Interviewer: What surface does this binder cover?

Designer: An exposed strand edge on a BrnT family toxin from a Candidatus Gottesmanbacteria bacterium, together with nearby hydrophobic side chains, acidic loops and both chain ends. The binder is a three-helix minibinder of 82 residues. All structures and binding outcomes here are computed, not measured.

Interviewer: The target sequence is: MTLKPGIVSFDWDEGNLDKSRRKHGVTPEEAESVFSDEEGFVLPDERHSDQEERQVLFGKSDRQRHLFVVFTIRDSTVRIISARGMHRKEIVKYETIKKDTDV

The starting binder is: SERVRSYYEAMIKIYEYQIYRLLGKGGASEEQLKKLAEFRKKMEEVLLEVEKTAKDEEEAIVKLYRGMRRAFKELMKLLRAR

Predicted structure:
């Protein structure tokens, strides 16, 4: 069995490149760093999943911010749709789930 | 369901991304590849058990995350020991 990279690239174009920076102060690089959070977890994006299978990554960035990252993934390419700071309820959920799964 | 499997697959890719970055350009030894194969088999076992026992999608996702994260943390501990 060979080592699989899981994610090979992040897809950025004019449609998403500056969107989160302009709206939420989250650069592409910081948003990508959330995928390296070993305690991050994915939940459905119930409000935005009517056509494309969008998912939400809850995790901490390399700047120690709790981020809510909406993304899609195809073939090992991730497209980040948006990234913003978590709301207080979302932070509580992240920390609760993290505690519930610490062994 | 399709949504539960979709979340499973996304989490697997994220875990694989993190494992790949841990092991780096040197790749994996044969011993590490055996541990990775066992991890992937465990992931499939977790998914199948959750699909059989969960009452609804929300419970399935929580159970899936708990089982997968437990196995992932154990794997990362083993990989870091070398």
């Amino acid at each position: 069995m060979t080592l699989k990279p899981g994610i090979v690239s992040f897809d950025w174009d004019e449609g998403n490149l500056d969107k989160s920076r302009r709206k939420h102060g989250v650069t592409p690089e910081e948003a990508e760093s959330v995928f390296s959070d070993e305690e991050g977890f994915v939940l459905p994006d119930e409000r935005h999943s009517d056509q494309e299978e969008r998912q939400v990554l809850f995790g901490k960035s390399d700047r120690q911010r709790h981020l809510f990252v909406v993304f899609t993934i195809r073939d090992s390419t991730v497209r980040i749709i948006s990234a913003r700071g978590m709301h207080r309820k979302e932070i509580v959920k992240y920390e609760t789930i993290k505690k519930d799964t610490d062994v | 369901s399709e949504r539960v499997r979709s979340y499973y697959e996304a989490m697997i890719k994220i875990y694989e991304y993190q494992i790949y970055r841990l092991l780096g350009k040197g790749g994996a030894s044969e011993e590490q590849l055996k541990k990775l194969a066992e991890f992937r088999k465990k992931m499939e076992e977790v998914l199948l058990e959750v699909e059989k026992t969960a009452k609804d999608e929300e419970e399935a996702i929580v159970k899936l995350y708990r089982g997968m994260r437990r196995a992932f943390k154990e794997l990362m501990k083993l990989l870091r020991a070398r």

Each variant alters the parent, the best binder so far. Evaluate Arg3 to Glu, Ala10 to Phe, Gln18 to Leu and Tyr65 to Phe: better, worse or equivalent?

Designer: Predicted to be far worse, with no reliable pose. Leu18 and Phe65 cannot make their predecessors' side-chain hydrogen bonds to the target backbone, and Glu3 could repel target Glu46. Any of these might contribute.

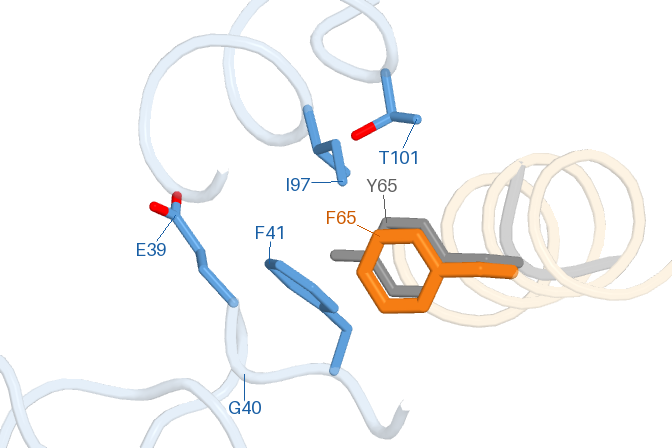
Tyr65 to Phe, overlaid on the parent's pose near target Glu39 and Phe41, with the old side chain gray, the new orange and target residues blue. Here and below, any dashes link polar atoms that lie close in one sampled model; only those that persist from model to model count as bonds in the text.

Interviewer: Does Arg5 to Glu, with Gln18 to Arg and Arg69 to Met, retain, exceed or fall short of the parent's binding?

Designer: It exceeds it in the prediction and becomes the parent. Met69 gives up salt bridges but gains target Phe41 and Ile97, suggesting that this patch suits a flexible hydrophobic side chain. Arg18 keeps the hydrogen bonds to the backbone of target Phe35 and Asp37, while position 5 makes no lasting contact. No substitution can claim sole credit.

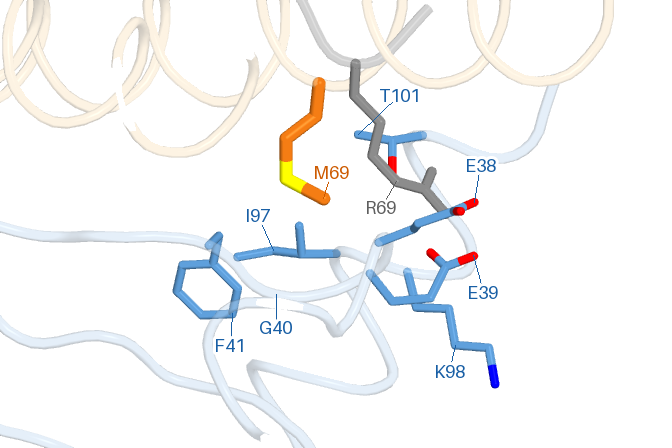
Arg69 to Met beside target Glu39, Phe41 and Ile97.

Interviewer: What's the verdict on Glu16 to Asp, Tyr17 to Leu, Arg21 to Gln and Leu33 to Ile?

Designer: Unfavorable, with much weaker predicted binding. Leu17 still meets target Ile7 and Phe35, but loses Phe10 and the backbone hydrogen bond with Pro5. The larger ring may help seat the target's N-terminal segment.

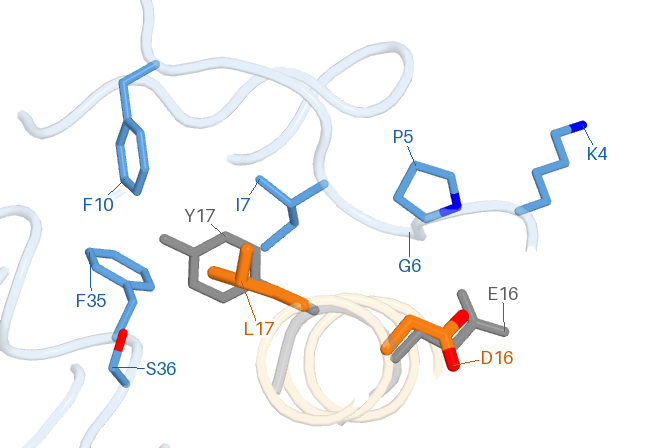
Tyr17 to Leu and Glu16 to Asp near target Pro5, Phe10 and Phe35.

Interviewer: Up, down or flat for Gln32 to Ser, Arg40 to Leu, Arg66 to Phe and Met69 to Arg?

Designer: Down, as modelled. Arg69 regains a salt bridge with target Glu39 but leaves Phe41 and Ile97, and binder Phe66 cannot pair with target Asp100. Either loss could matter.

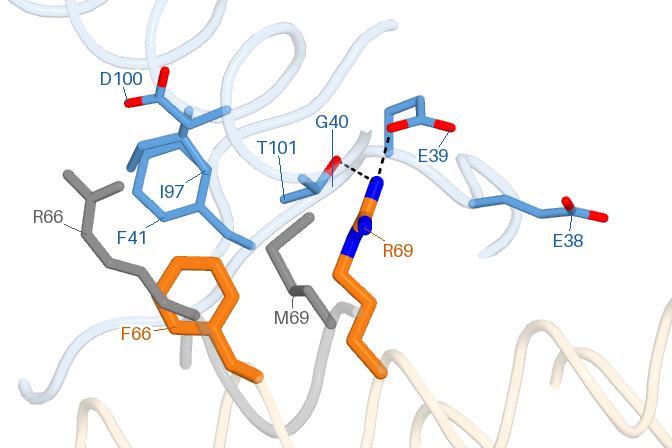
Met69 to Arg and Arg66 to Phe near target Glu39, Phe41 and Asp100.

Interviewer: Do Ser6 to Asn and Tyr7 to Asn make a better, worse or equivalent binder?

Designer: A better one by prediction, and both carry forward. Asn6 adds a hydrogen bond to target Glu53. Asn7 sheds some of tyrosine's packing, but keeps the bond to the backbone of target Val42 and adds one to Gln55. Short amides seem to suit this polar strand surface.

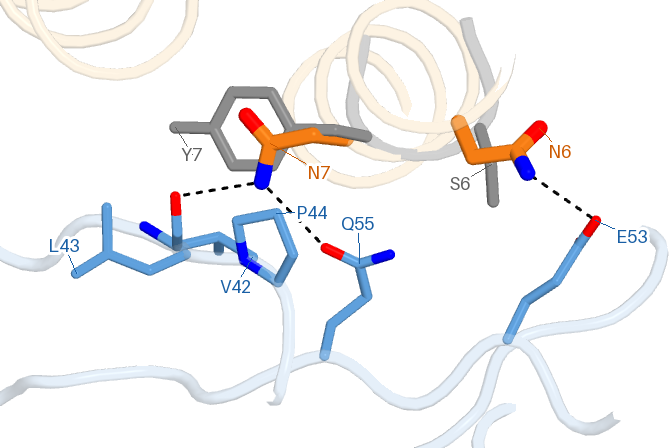
Tyr7 to Asn and Ser6 to Asn beside target Val42, Glu53 and Gln55.

Interviewer: How does Arg3 to Lys with Asn6 to Thr measure against that parent?

Designer: It retains the predicted binding, so the parent stays. Lys3 gains a salt bridge with target Glu46 while Thr6 loses the hydrogen bond to target Glu53, possibly an even trade.

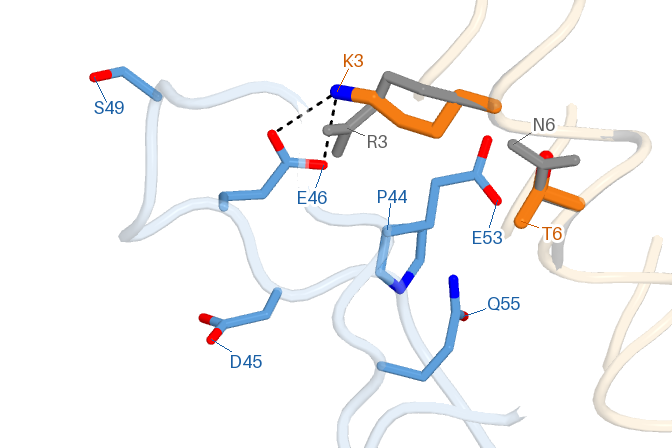
Arg3 to Lys and Asn6 to Thr near target Glu46 and Glu53.

Interviewer: Your verdict on Arg3 to His, Ala10 to Tyr, Arg66 to Lys and Lys73 to Arg?

Designer: Unfavorable, with weaker computed binding. Yet Tyr10 reaches more of the target's strands, Lys66 keeps its salt bridge, and Arg73 adds one with target Asp102. The contacts don't explain the drop.

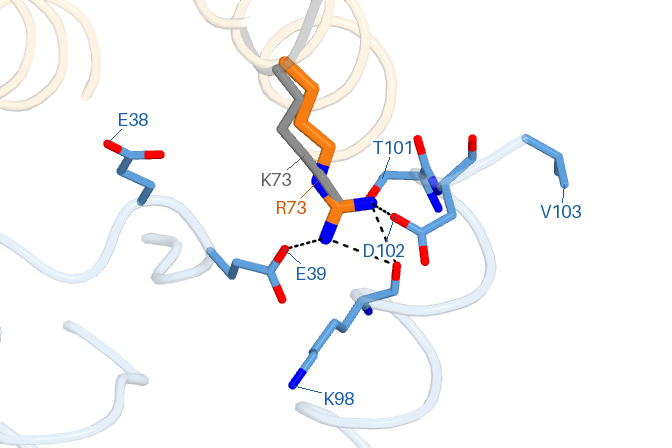
Lys73 to Arg beside target Glu39, Thr101 and Asp102.

Interviewer: Arg3 to Tyr, Tyr65 to Trp and Lys73 to Met: up, down or flat?

Designer: Sharply down in the prediction. Lys73 ties target Glu39 to Lys98 and Thr101 through a salt bridge and hydrogen bonds, all lost with uncharged methionine. Bulky Trp65 may also disturb its neighbors, since binder Met69 loses target Ile97.

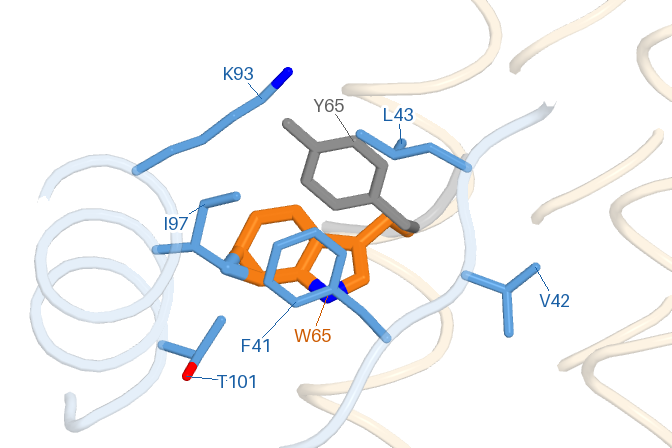
Tyr65 to Trp among target Phe41, Ile97 and Thr101.

Interviewer: Evaluate Asn6 to Gln, Ala10 to Val, Tyr17 to Ile and Arg18 to Gln.

Designer: A worse binder, as predicted. Ile17 loses the ring's packing against target Ile7, Phe10 and Phe35, along with the backbone bond to Pro5. Binder positions 6 and 7 also lose their hydrogen bonds, so the first helix may sit less securely.

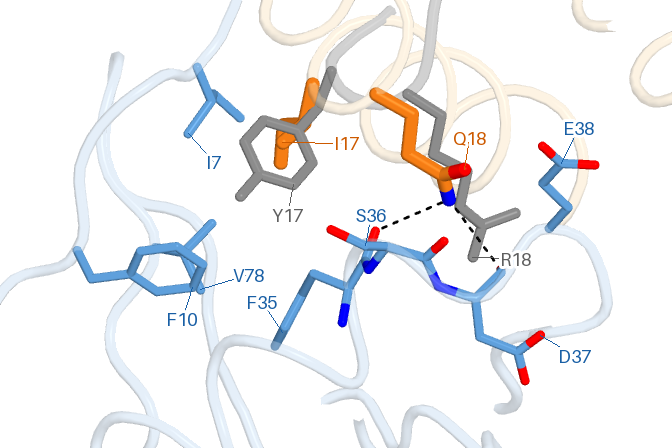
Arg18 to Gln and Tyr17 to Ile near target Ile7, Phe10 and Phe35.

Interviewer: Do Glu16 to Met, Arg18 to Gln and Tyr20 to Asn match, exceed or fall short of the parent?

Designer: They match its predicted binding and aren't kept. Gln18 preserves the backbone bonds to target Phe35 and Asp37. Met16 and Asn20 largely let go of the target's N-terminal loop, suggesting that their predecessors' packing is dispensable.

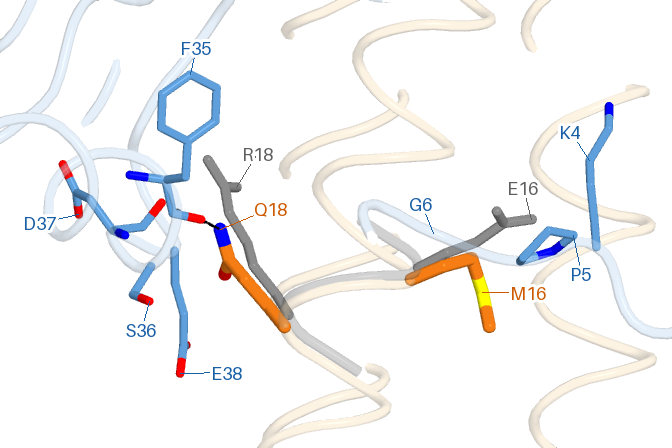
Arg18 to Gln and Glu16 to Met near target Lys4, Phe35 and Asp37.

Interviewer: What's the verdict on Lys13 to Ser, Lys73 to Trp and Lys77 to Tyr?

Designer: Unfavorable: modelled binding weakens. Trp73 lies against the target's C-terminal region but forfeits the salt bridge with target Glu39. Ser13 only grazes target Gly6 and Ile73, and Tyr77 loses target Val103, so the cost may be shared.

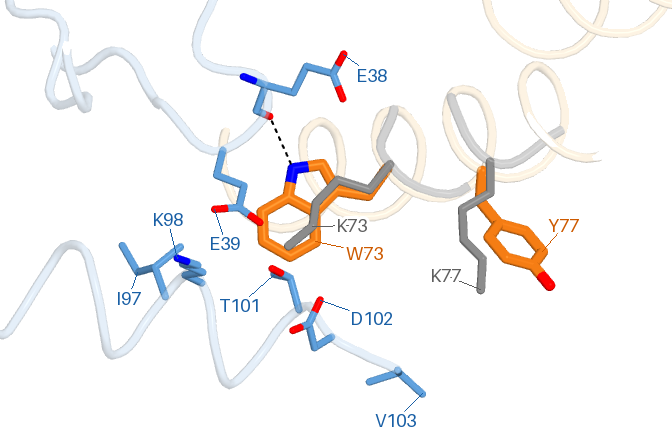
Lys73 to Trp and Lys77 to Tyr near target Glu39 and Val103.

Interviewer: Which way does binding go with Arg3 to Ala, Met11 to Phe, Ile14 to Glu and Arg18 to Met?

Designer: Far down by prediction, without a dependable pose. Glu14 would put a charge where isoleucine meets target Phe35 and Phe71, and Met18 lacks arginine's hydrogen-bond donors. Both are plausible causes.

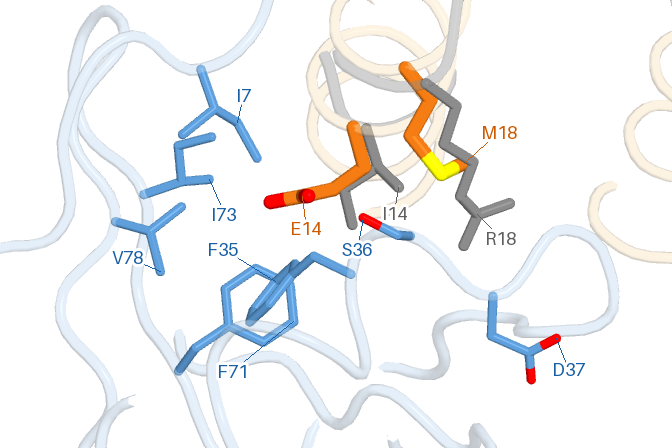
Arg18 to Met and Ile14 to Glu, overlaid on the parent's pose near target Phe35, Asp37 and Phe71.

Interviewer: Ala10 to Val, Lys13 to Leu, Arg18 to Asn and Glu74 to Phe: better, worse or equivalent?

Designer: Computed as equivalent, so the parent stands. Val10 adds packing with target Val42 and Phe71, and Leu13 still covers target Gly6 and Ile73. The added packing may offset Asn18 bonding to target Phe35 but no longer Asp37.

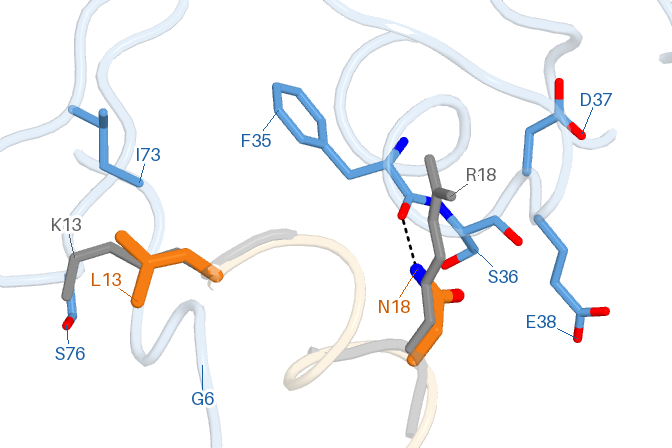
Lys13 to Leu and Arg18 to Asn near target Gly6, Phe35 and Ile73.

Interviewer: How do Asn6 to Asp, Lys13 to Ser, Glu16 to Met and Tyr65 to Leu compare with the parent?

Designer: They retain its expected binding without replacing it. Asp6 brings a like charge near target Glu53, and Ser13 loses reach. Leu65 shifts from target Leu43 and Ile97 to Phe41, which might compensate.

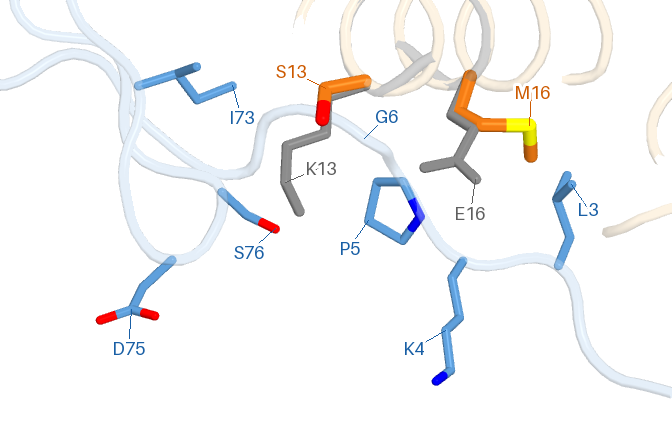
Lys13 to Ser and Glu16 to Met near target Lys4, Gly6 and Asp75.

Interviewer: And the verdict on Arg3 to Phe, Arg18 to His and Arg80 to His?

Designer: Unfavorable, with weaker predicted binding. His18 keeps the backbone hydrogen bonds, but the shorter, mostly neutral His80 loses the salt bridge with target Glu38, one possible cause.

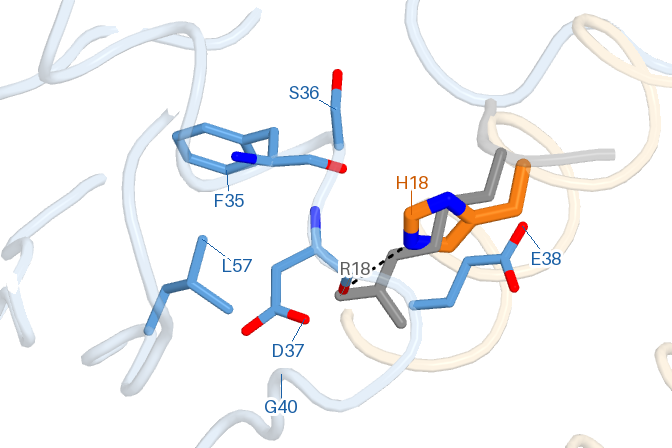
Arg18 to His beside target Phe35, Asp37 and Glu38.

Interviewer: Up, down or flat for Tyr8 to Phe, Met11 to Ala, Arg40 to Leu and Tyr65 to Leu?

Designer: Up in the prediction, and all are kept. Ala11 withdraws from target Phe41 and Val42, while Leu65 meets target Phe41 and Ile97. Leu40 removes a positive charge near target Lys4, and position 8 makes no lasting contact. Repacking and reduced repulsion may both help, though Leu65 also appears in a neutral variant.

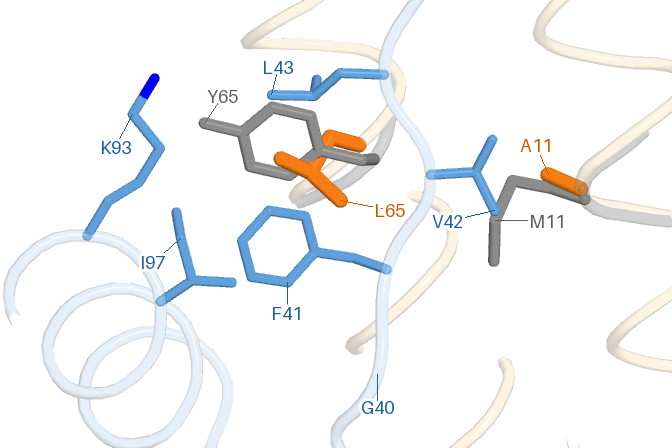
Tyr65 to Leu and Met11 to Ala near target Phe41, Val42 and Ile97.

Interviewer: Which design is best overall?

Designer: That one, predicted to bind far better than the start, with a confidently modelled interface. It carries Glu5, Asn6, Asn7, Phe8, Ala11, Arg18, Leu40, Leu65 and Met69.

Its sequence is: SERVENNFEAAIKIYEYRIYRLLGKGGASEEQLKKLAEFLKKMEEVLLEVEKTAKDEEEAIVKLLRGMMRAFKELMKLLRAR

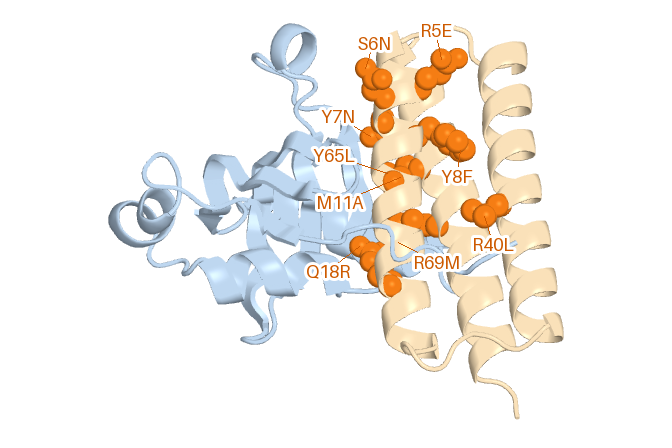
The final complex, with the target pale blue, the binder pale orange and side chains that differ from the start as orange spheres.

Interviewer: What does this target want from a binder?

Designer: The substitutions come in groups, so individual roles are inferred. On the first helix, the predictions favor short amides at 6 and 7 for target Glu53, Gln55 and the Val42 backbone. They favor hydrophobic Ile14 and aromatic Tyr17 around target Phe35, plus a hydrogen-bond donor such as arginine or glutamine at 18.

On the third helix, they favor leucine at 65 and methionine at 69 over target Phe41 and Ile97. Around these belong positive charges at 66, 73 and 80, facing target Asp100, Glu39 and Glu38 respectively.

They argue against a charge at 14, aliphatic replacements at 17, nonpolar residues at 18 or 73, and bulky rings at 10.